Pairing a minibinder with an exposed strand of serine acetyltransferase

An exposed β-strand poses a problem of specificity. Its backbone offers hydrogen bonds that almost any other strand could satisfy, so a binder must also fit the side chains around it. On serine acetyltransferase from Enterobacterales, the site considered here is such a strand with its adjoining loops, a surface that mixes hydrophobic residues, hydroxyl groups and lysines.

The target sequence is MNRKLNSKFGIDIELGAVIGYGLDIPHHMGIVITKKARIGCNLSLKQNTTVGNKQGLKEDDFIIIGNNVDIGANTCIIGSITIGDNVIIGAMSFVNKSIPANSIYITKKTSEVIPVINHKKWD

The 68-residue starting binder is PPRGSLELAFERVVNSDDPEEAERRIRRIVREAERRARREGKEYLLLIEQEGSRYEVRVFMRPKRRPQ

In silico complex, binder last:
Amino acid sequence: MNRKLNSKFGIDIELGAVIGYGLDIPHHMGIVITKKARIGCNLSLKQNTTVGNKQGLKEDDFIIIGNNVDIGANTCIIGSITIGDNVIIGAMSFVNKSIPANSIYITKKTSEVIPVINHKKWD
Amino acid sequence: PPRGSLELAFERVVNSDDPEEAERRIRRIVREAERRARREGKEYLLLIEQEGSRYEVRVFMRPKRRPQ
């Protein structure tokens, strides 16, 4: 029975996660943190953000996050990776590789508008 | 005293479908940035922009704050 006490209002931090002081979760919705997380001080996590394992990670795999990291909303950080100190991760990122310290990491999003040709009406 | 602005020092492009290879190539860019910044008494910041398998890495630098 080592699971952390019940999730509170959309925050699920598994028992076994190690987190330094100053954790900041401005919007308490959709936060998931795995027991494999090893997080330094002053992490800021925005809503709908997962620090998690995909199935298939080994028992000794960890997600390591340094100090003074800011993670934008709707971001997934997955895998046995290290995020260095003083990193800003832009919103809507899928991070499956280590990010060096002193970085701003942005996943560019590109949209297309493709006409629907011969579209059937819905009555 | 006012500090200098972050100025673009150099830029690299990494194209790789393999996240581990991309990480290794970016790590080499970090080592380059660290060596230059140390030599010149500067601090550095990486801006990493990923689009699919392409990573644009821009390295910005500015003089360090005056030591205490």
């Amino acid at each position: 029975m080592n699971r952390k006490l019940n999730s509170k209002f959309g925050i699920d931090i598994e028992l076994g996660a190690v987190i330094g002081y100053g954790l900041d979760i401005p919007h308490h919705m959709g936060i998931v943190i795995t027991k494999k997380a090893r997080i330094g001080c002053n992490l800021s996590l925005k809503q709908n953000t997962t620090v998690g394992n995909k199935q298939g990670l080994k028992e000794d795999d960890f997600i390591i996050i340094g100090n003074n990291v800011d993670i934008g909303a709707n971001t997934c950080i997955i895998g046995s990776i290290t995020i260095g100190d003083n990193v800003i991760i832009g919103a809507m990122s899928f991070v499956n590789k280590s990010i060096p310290a002193n970085s701003i990491y942005i996943t560019k999003k590109t949209s297309e508008v493709i006409p629907v040709i011969n579209h059937k009406k819905w009555d | 005293p006012p500090r200098g602005s972050l100025e673009l020092a150099f830029e690299r492009v990494v194209n790789s479908d393999d996240p581990e290879e991309a990480e290794r190539r970016i790590r080499r860019i970090v080592r380059e940035a660290e060596r230059r910044a140390r030599r010149e008494g500067k601090e550095y910041l990486l801006l990493i922009e990923q689009e699919g398998s392409r990573y644009e890495v821009r390295v910005f630098m500015r003089p360090k704050r005056r030591p205490q």

All structures and binding changes described here are computational predictions, not experimental observations.

The binder's second strand pairs with the target backbone at N102, I104, I106 and K108, while its first helix lies over the target loop from K97 to P100. Each trial mutates the best binder so far, called the working design, and is compared with it.

Trial 1 is E23Y/L46T/E51Y. Binder E23, on the helix, hydrogen-bonds to target S98. On the strand, L46 pairs with the backbone of target N102 and I104, and E51 touches target K108 and hydrogen-bonds to T110. The variant is predicted to bind far more weakly, and no reliable binding arrangement emerges. With three parts of the interface altered together, no single mutation can be blamed.

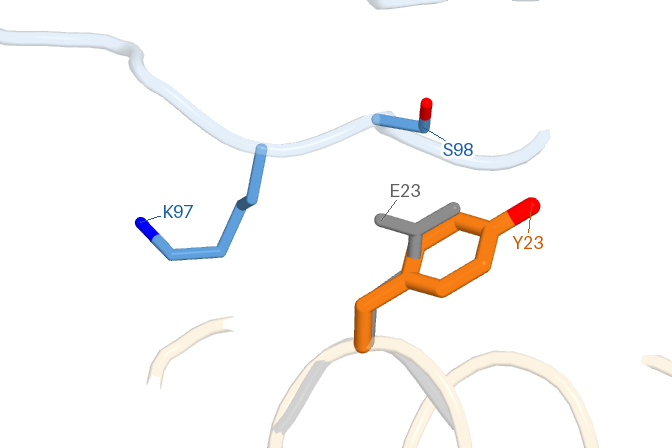
E23Y, with the variant overlaid on the earlier pose near target K97 and S98; in close-ups the old side chain is gray, the new one orange and target residues blue. Only one of the repeated predictions is pictured each time, with dashes for its possible hydrogen bonds; the text goes by what most predictions agree on, which may be fewer bonds.

Trial 2, L46V/E49F, changes two strand residues: L46, which rests against target S103, and E49, which lies against target K108. The calculation strongly disfavors the pair and cannot place the binder with confidence. A shorter side chain at 46 or an uncharged ring beside the lysine could be responsible.

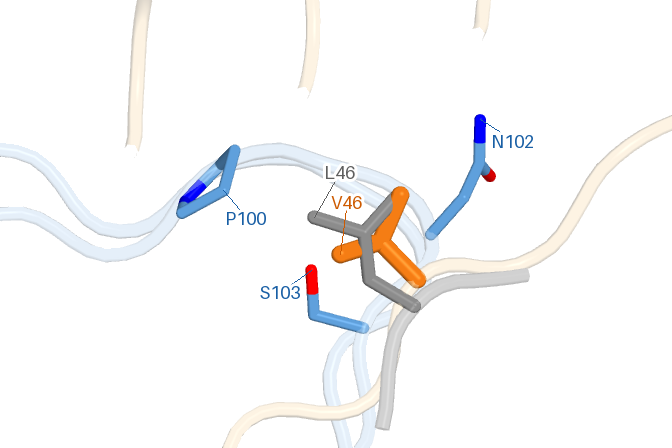
L46V overlaid on the earlier pose, with target P100, N102 and S103.

Trial 3 makes the single mutation I48S. Binder I48 sits mid-strand, pairing with target I104 and I106 while its side chain contacts P100 and Y105. The change is predicted to destabilize the complex severely, leaving no dependable pose. Serine can make the same backbone bonds, so the likely loss is the hydrophobic bulk against the target's rings, perhaps along with isoleucine's preference for strands.

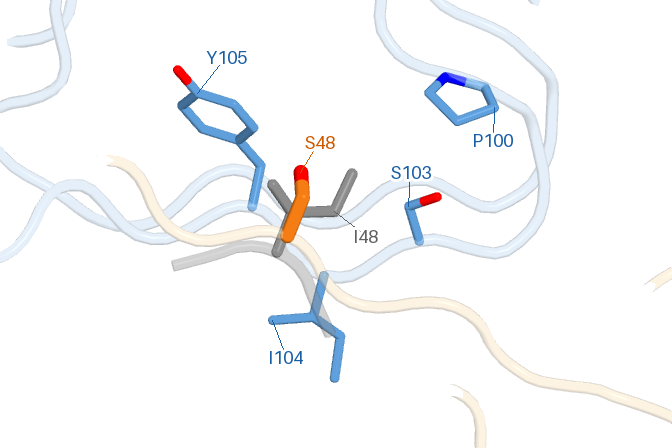
I48S overlaid on the earlier pose, with target P100, S103, I104 and Y105.

Trial 4, L46V/E49F/Q50M, repeats the earlier pair at target S103 and K108 and also replaces binder Q50, which hydrogen-bonds to target Y105 and pairs with I106 and K108. The modelled interaction gets much weaker, and the binder's position is uncertain. Methionine does not rescue the pair, but its own effect cannot be read here.

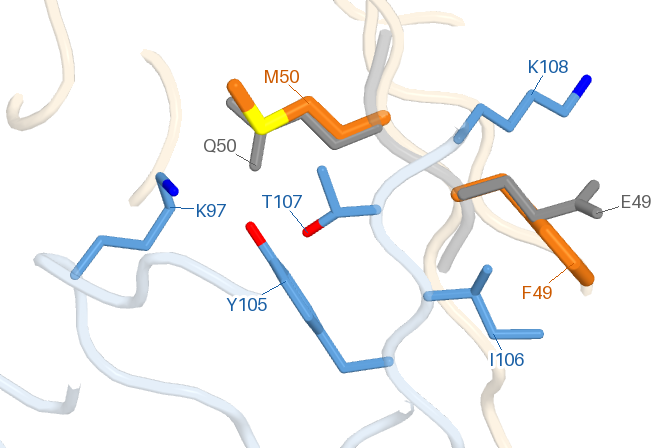
Q50M and E49F overlaid on the earlier pose, with target K97 and Y105 through K108.

Trial 5 is P19W/V30I/Y44S. In the helix, binder P19 touches target K97 and V30 touches P100, while Y44 on the strand only grazes target A101 and N102. The combination is predicted to be highly deleterious and yields no trustworthy complex. Larger side chains may crowd the helix against the target loop, though the loss of the tyrosine could also matter.

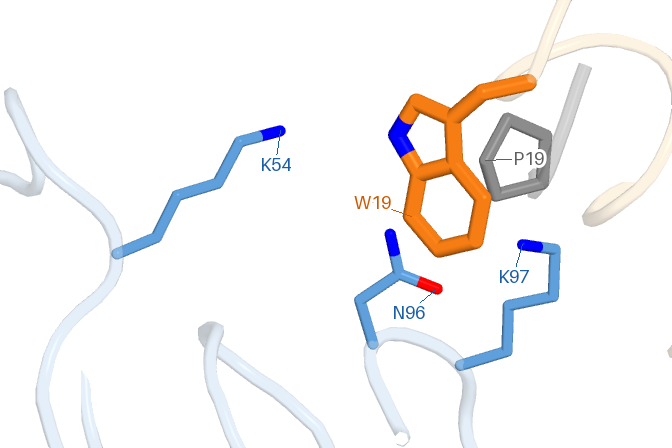
P19W with target K54, N96 and K97.

Trial 6, A22V, enlarges a helix residue that has no consistent contact with the target. This variant is predicted to bind more tightly. V22 now reaches target K97, although a salt bridge between binder E56 and target K108 disappears. The long hydrocarbon stem of a lysine offers a packing surface, which valine's extra methyl groups probably exploit. A22V enters the working design.

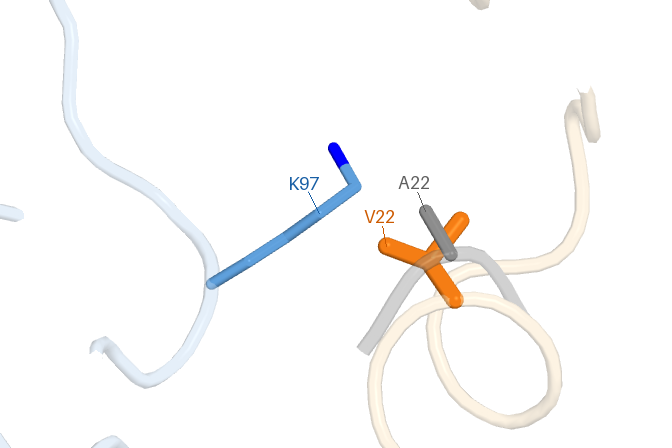
A22V with target K97.

Trial 7 is L47I/E49D. In the working design, binder L47 lies against target I104, and E49 against I106 and K108. Binding is predicted to be much weaker, with no well-defined pose. Both mutations look conservative, yet isoleucine moves the branch point toward the backbone, and aspartate is shorter than glutamate and less suited to strands. Either could disturb the pairing.

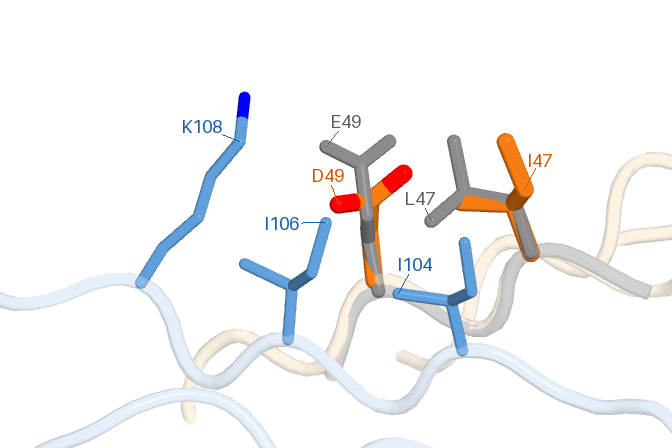
E49D and L47I with target I104, I106 and K108.

Trial 8 tests L46I alone, at the binder residue that pairs with target N102 and I104 and rests on S103. The mutation is strongly disfavored by the calculation, which finds no convincing placement for the binder. Leucine and isoleucine differ in shape but not in size, and the contacts do not explain so large an effect.

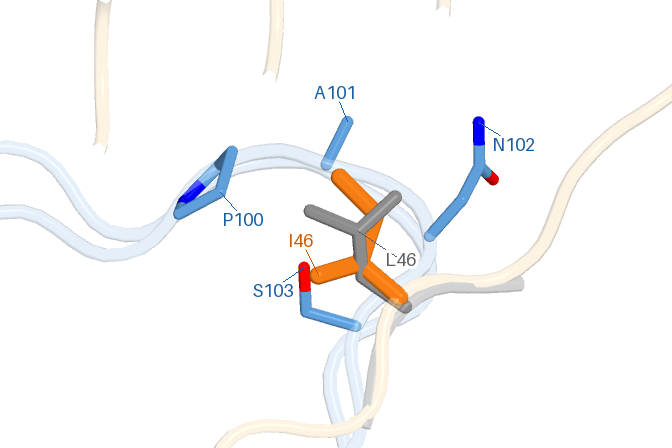
L46I with target P100 through S103.

Trial 9 is L46I/E49I/Q50E. Binder L46 touches target S103, E49 touches I106 and K108, and Q50 at this stage holds only its backbone bonds to those last two residues. Together the mutations are predicted to stabilize the complex, and all three are carried forward.

I46 keeps the leucine's contacts, and I49 only brushes the target. E50 lies against target Y105 and hydrogen-bonds to it, plausibly because a carboxylate is a good acceptor for a tyrosine hydroxyl. Elsewhere, binder E51 gains a salt bridge to target K108 and P19 reaches N96, while binder L45 loses touch with N102. No mutation can take sole credit, but the contrast with trial 8 shows that the effect of L46I depends on the rest of the strand.

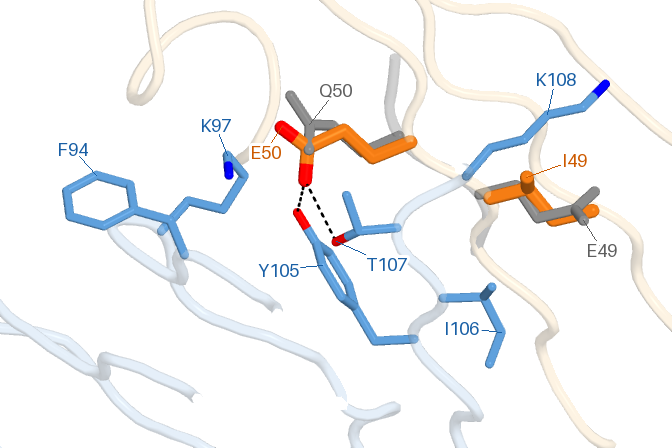
Q50E and E49I with target F94, K97 and Y105 through K108.

Trial 10, E23P, replaces the helix residue that hydrogen-bonds to both the side chain and the backbone of target S98. The modelled interaction weakens sharply. P23 touches target K97 but makes neither bond, and the contacts from binder P19 to target N96 and from E50 to the Y105 hydroxyl are lost too. Proline has no polar side-chain group and may also distort the helix, which could account for the wider damage.

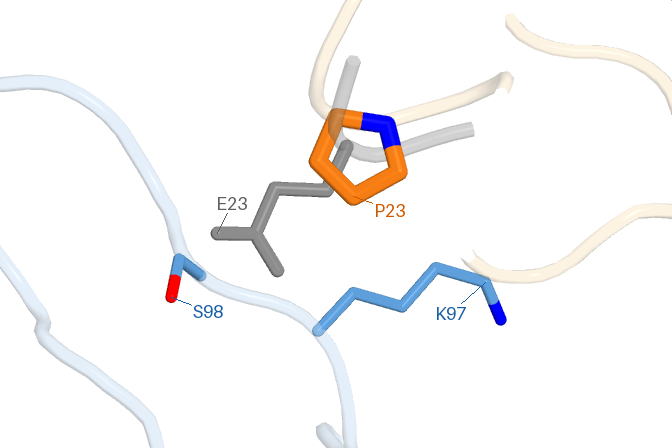
E23P with target K97 and S98.

Trial 11, E50D, shortens the binder's acidic side chain that bonds to target Y105. The mutation is predicted to be essentially neutral. D50 retains the hydrogen bond, the packing and the backbone pairing, suggesting that either length can bring a carboxylate to the tyrosine. The working design keeps E50.

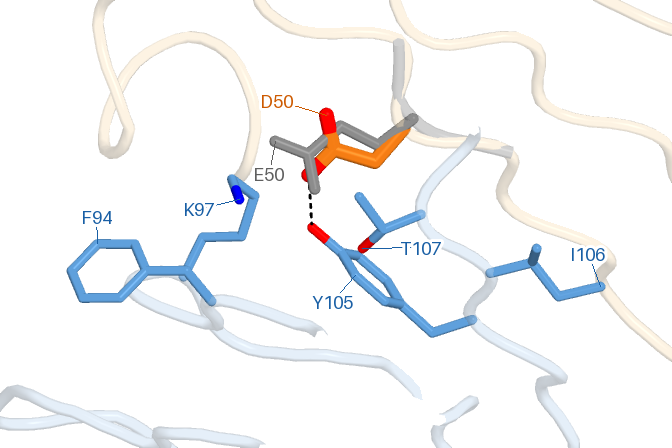
E50D with target F94, K97, Y105, I106 and T107.

Trial 12, E50L, puts a hydrocarbon at the same position beside target Y105. The variant is predicted to bind far more weakly and has no reliable pose. Leucine is close to aspartate in size and shape but cannot hydrogen-bond through its side chain, so polar chemistry appears to be what this position needs.

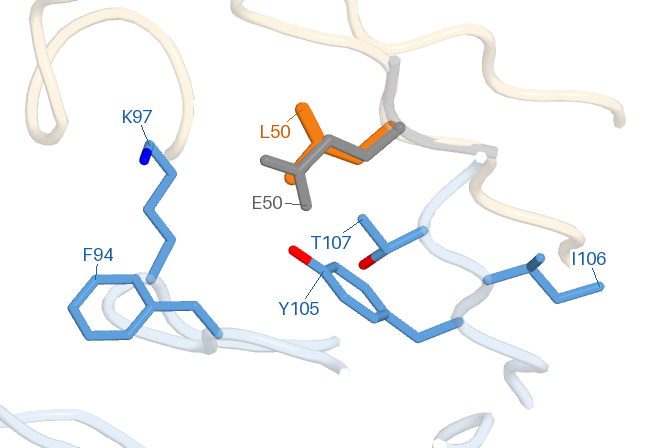
E50L with target F94, K97, Y105, I106 and T107.

Trial 13, E51R, reverses the charge of the binder residue that forms a salt bridge with target K108. The mutation is predicted to destabilize the complex. R51 still lies against K108, but now brings two positive charges together. New contacts from binder I49 to target K108 and from E50 to T107 apparently do not make up for exchanging attraction for repulsion.

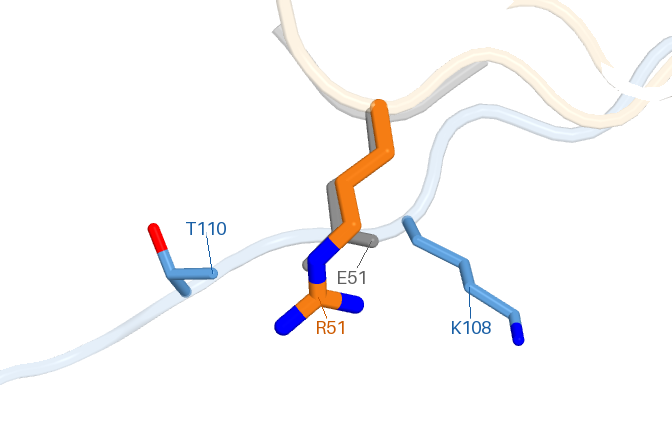
E51R with target K108 and T110.

Trial 14 is S5G/I26L. Binder S5 lies in a loop with no regular target contact, and I26, in the helix, rests on target P100. The calculation favors this pair, and both join the working design. G5 remains out of contact, L26 only skims target S98 and P100, and binder E51 gains a hydrogen bond to target T110. The local contacts offer little explanation. Leucine's greater preference for helices may help, but its effect cannot be separated from the glycine's.

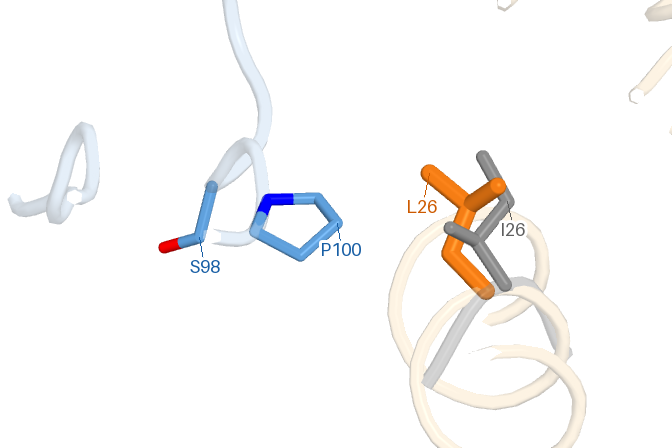
I26L with target S98 and P100.

Trial 15, I46V, removes one carbon from the binder residue that pairs with target N102 and I104 and touches S103. The modelled interaction gets weaker. V46 preserves those contacts, but neighboring L45 loses its own contact with target S103. The smaller side chain may let this end of the strand sit less snugly.

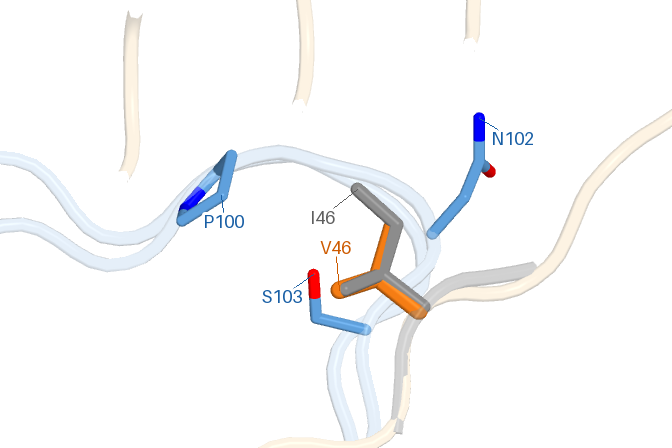
I46V with target P100, N102 and S103.

Trial 16 is L47V/I48W, in which binder L47 touches target I104 and I48 touches Y105. The pair is predicted to be very deleterious. V47 still meets I104, and W48 contacts both P100 and Y105 with its backbone pairing intact. In the helix, however, binder P19 loses target N96 and K97, and E23 loses its bond to the S98 backbone. The bulky indole may wedge the helix away from the loop, although the valine could contribute.

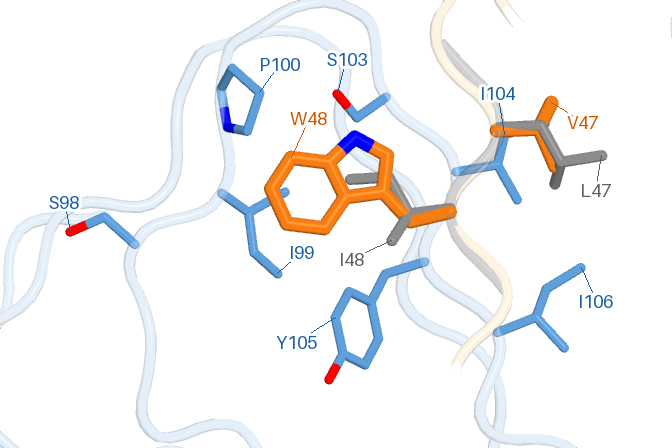
I48W and L47V with target S98, I99, P100 and S103 through I106.

Trial 17, V30A, trims a helix residue that rests on target P100. The mutation is predicted to be beneficial and is retained. A30 still touches the proline, binder L26 now packs against it too, and binder Y44 settles against target N102. A smaller side chain probably lets the helix approach more closely, and alanine also suits a helix better than valine does.

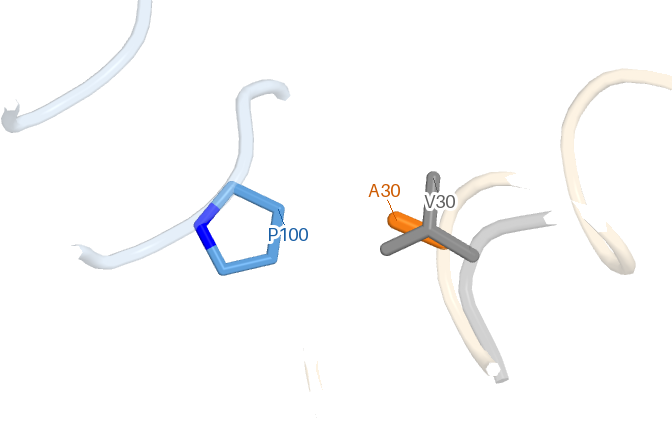
V30A with target P100.

Trial 18, E23Q, removes the charge from the binder residue that hydrogen-bonds to target S98. Predicted binding is about the same. Q23 keeps the bonds to the serine's side chain and backbone and also touches target K97. Read with E23P, this suggests that hydrogen bonding from an intact helix matters more here than charge. E23 stays.

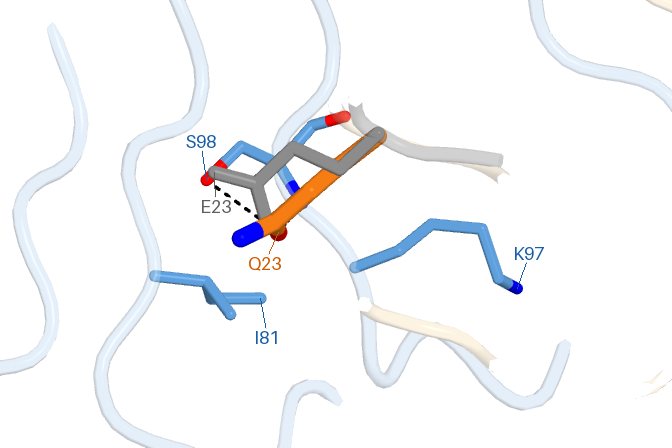
E23Q with target I81, K97 and S98.

The best design overall is the one from trial 17, carrying S5G/A22V/I26L/V30A/L46I/E49I/Q50E. It is predicted to bind much more tightly than the starting binder, and its interface is modelled with confidence.

Its sequence is PPRGGLELAFERVVNSDDPEEVERRLRRIAREAERRARREGKEYLILIIEEGSRYEVRVFMRPKRRPQ

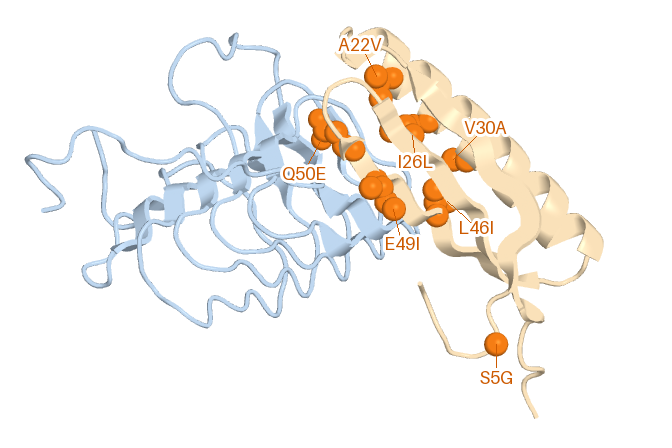
The whole final complex, with the target pale blue, the binder pale orange and side chains that differ from the start as orange spheres.

For this target, the predictions favor a strand paired through binder positions 46, 48 and 50, with leucines at 45 and 47 against target I104. Position 48 suits a medium-sized hydrophobic residue beside target Y105. Position 50 suits a hydrogen-bond acceptor for that tyrosine, with glutamate and aspartate about equal, and position 51 favors an acid near target K108. Isoleucine is preferred to valine at 46, but it is favored only in combination with I49 and E50.

On the helix, the predictions favor valine at 22 against target K97, glutamate or glutamine at 23 for S98, and a small residue at 30 that, with L26, covers P100. They argue against proline at 23, serine at 48, leucine at 50, a positive charge at 51 and, less certainly, bulky aromatic rings that could push the helix off the target loop.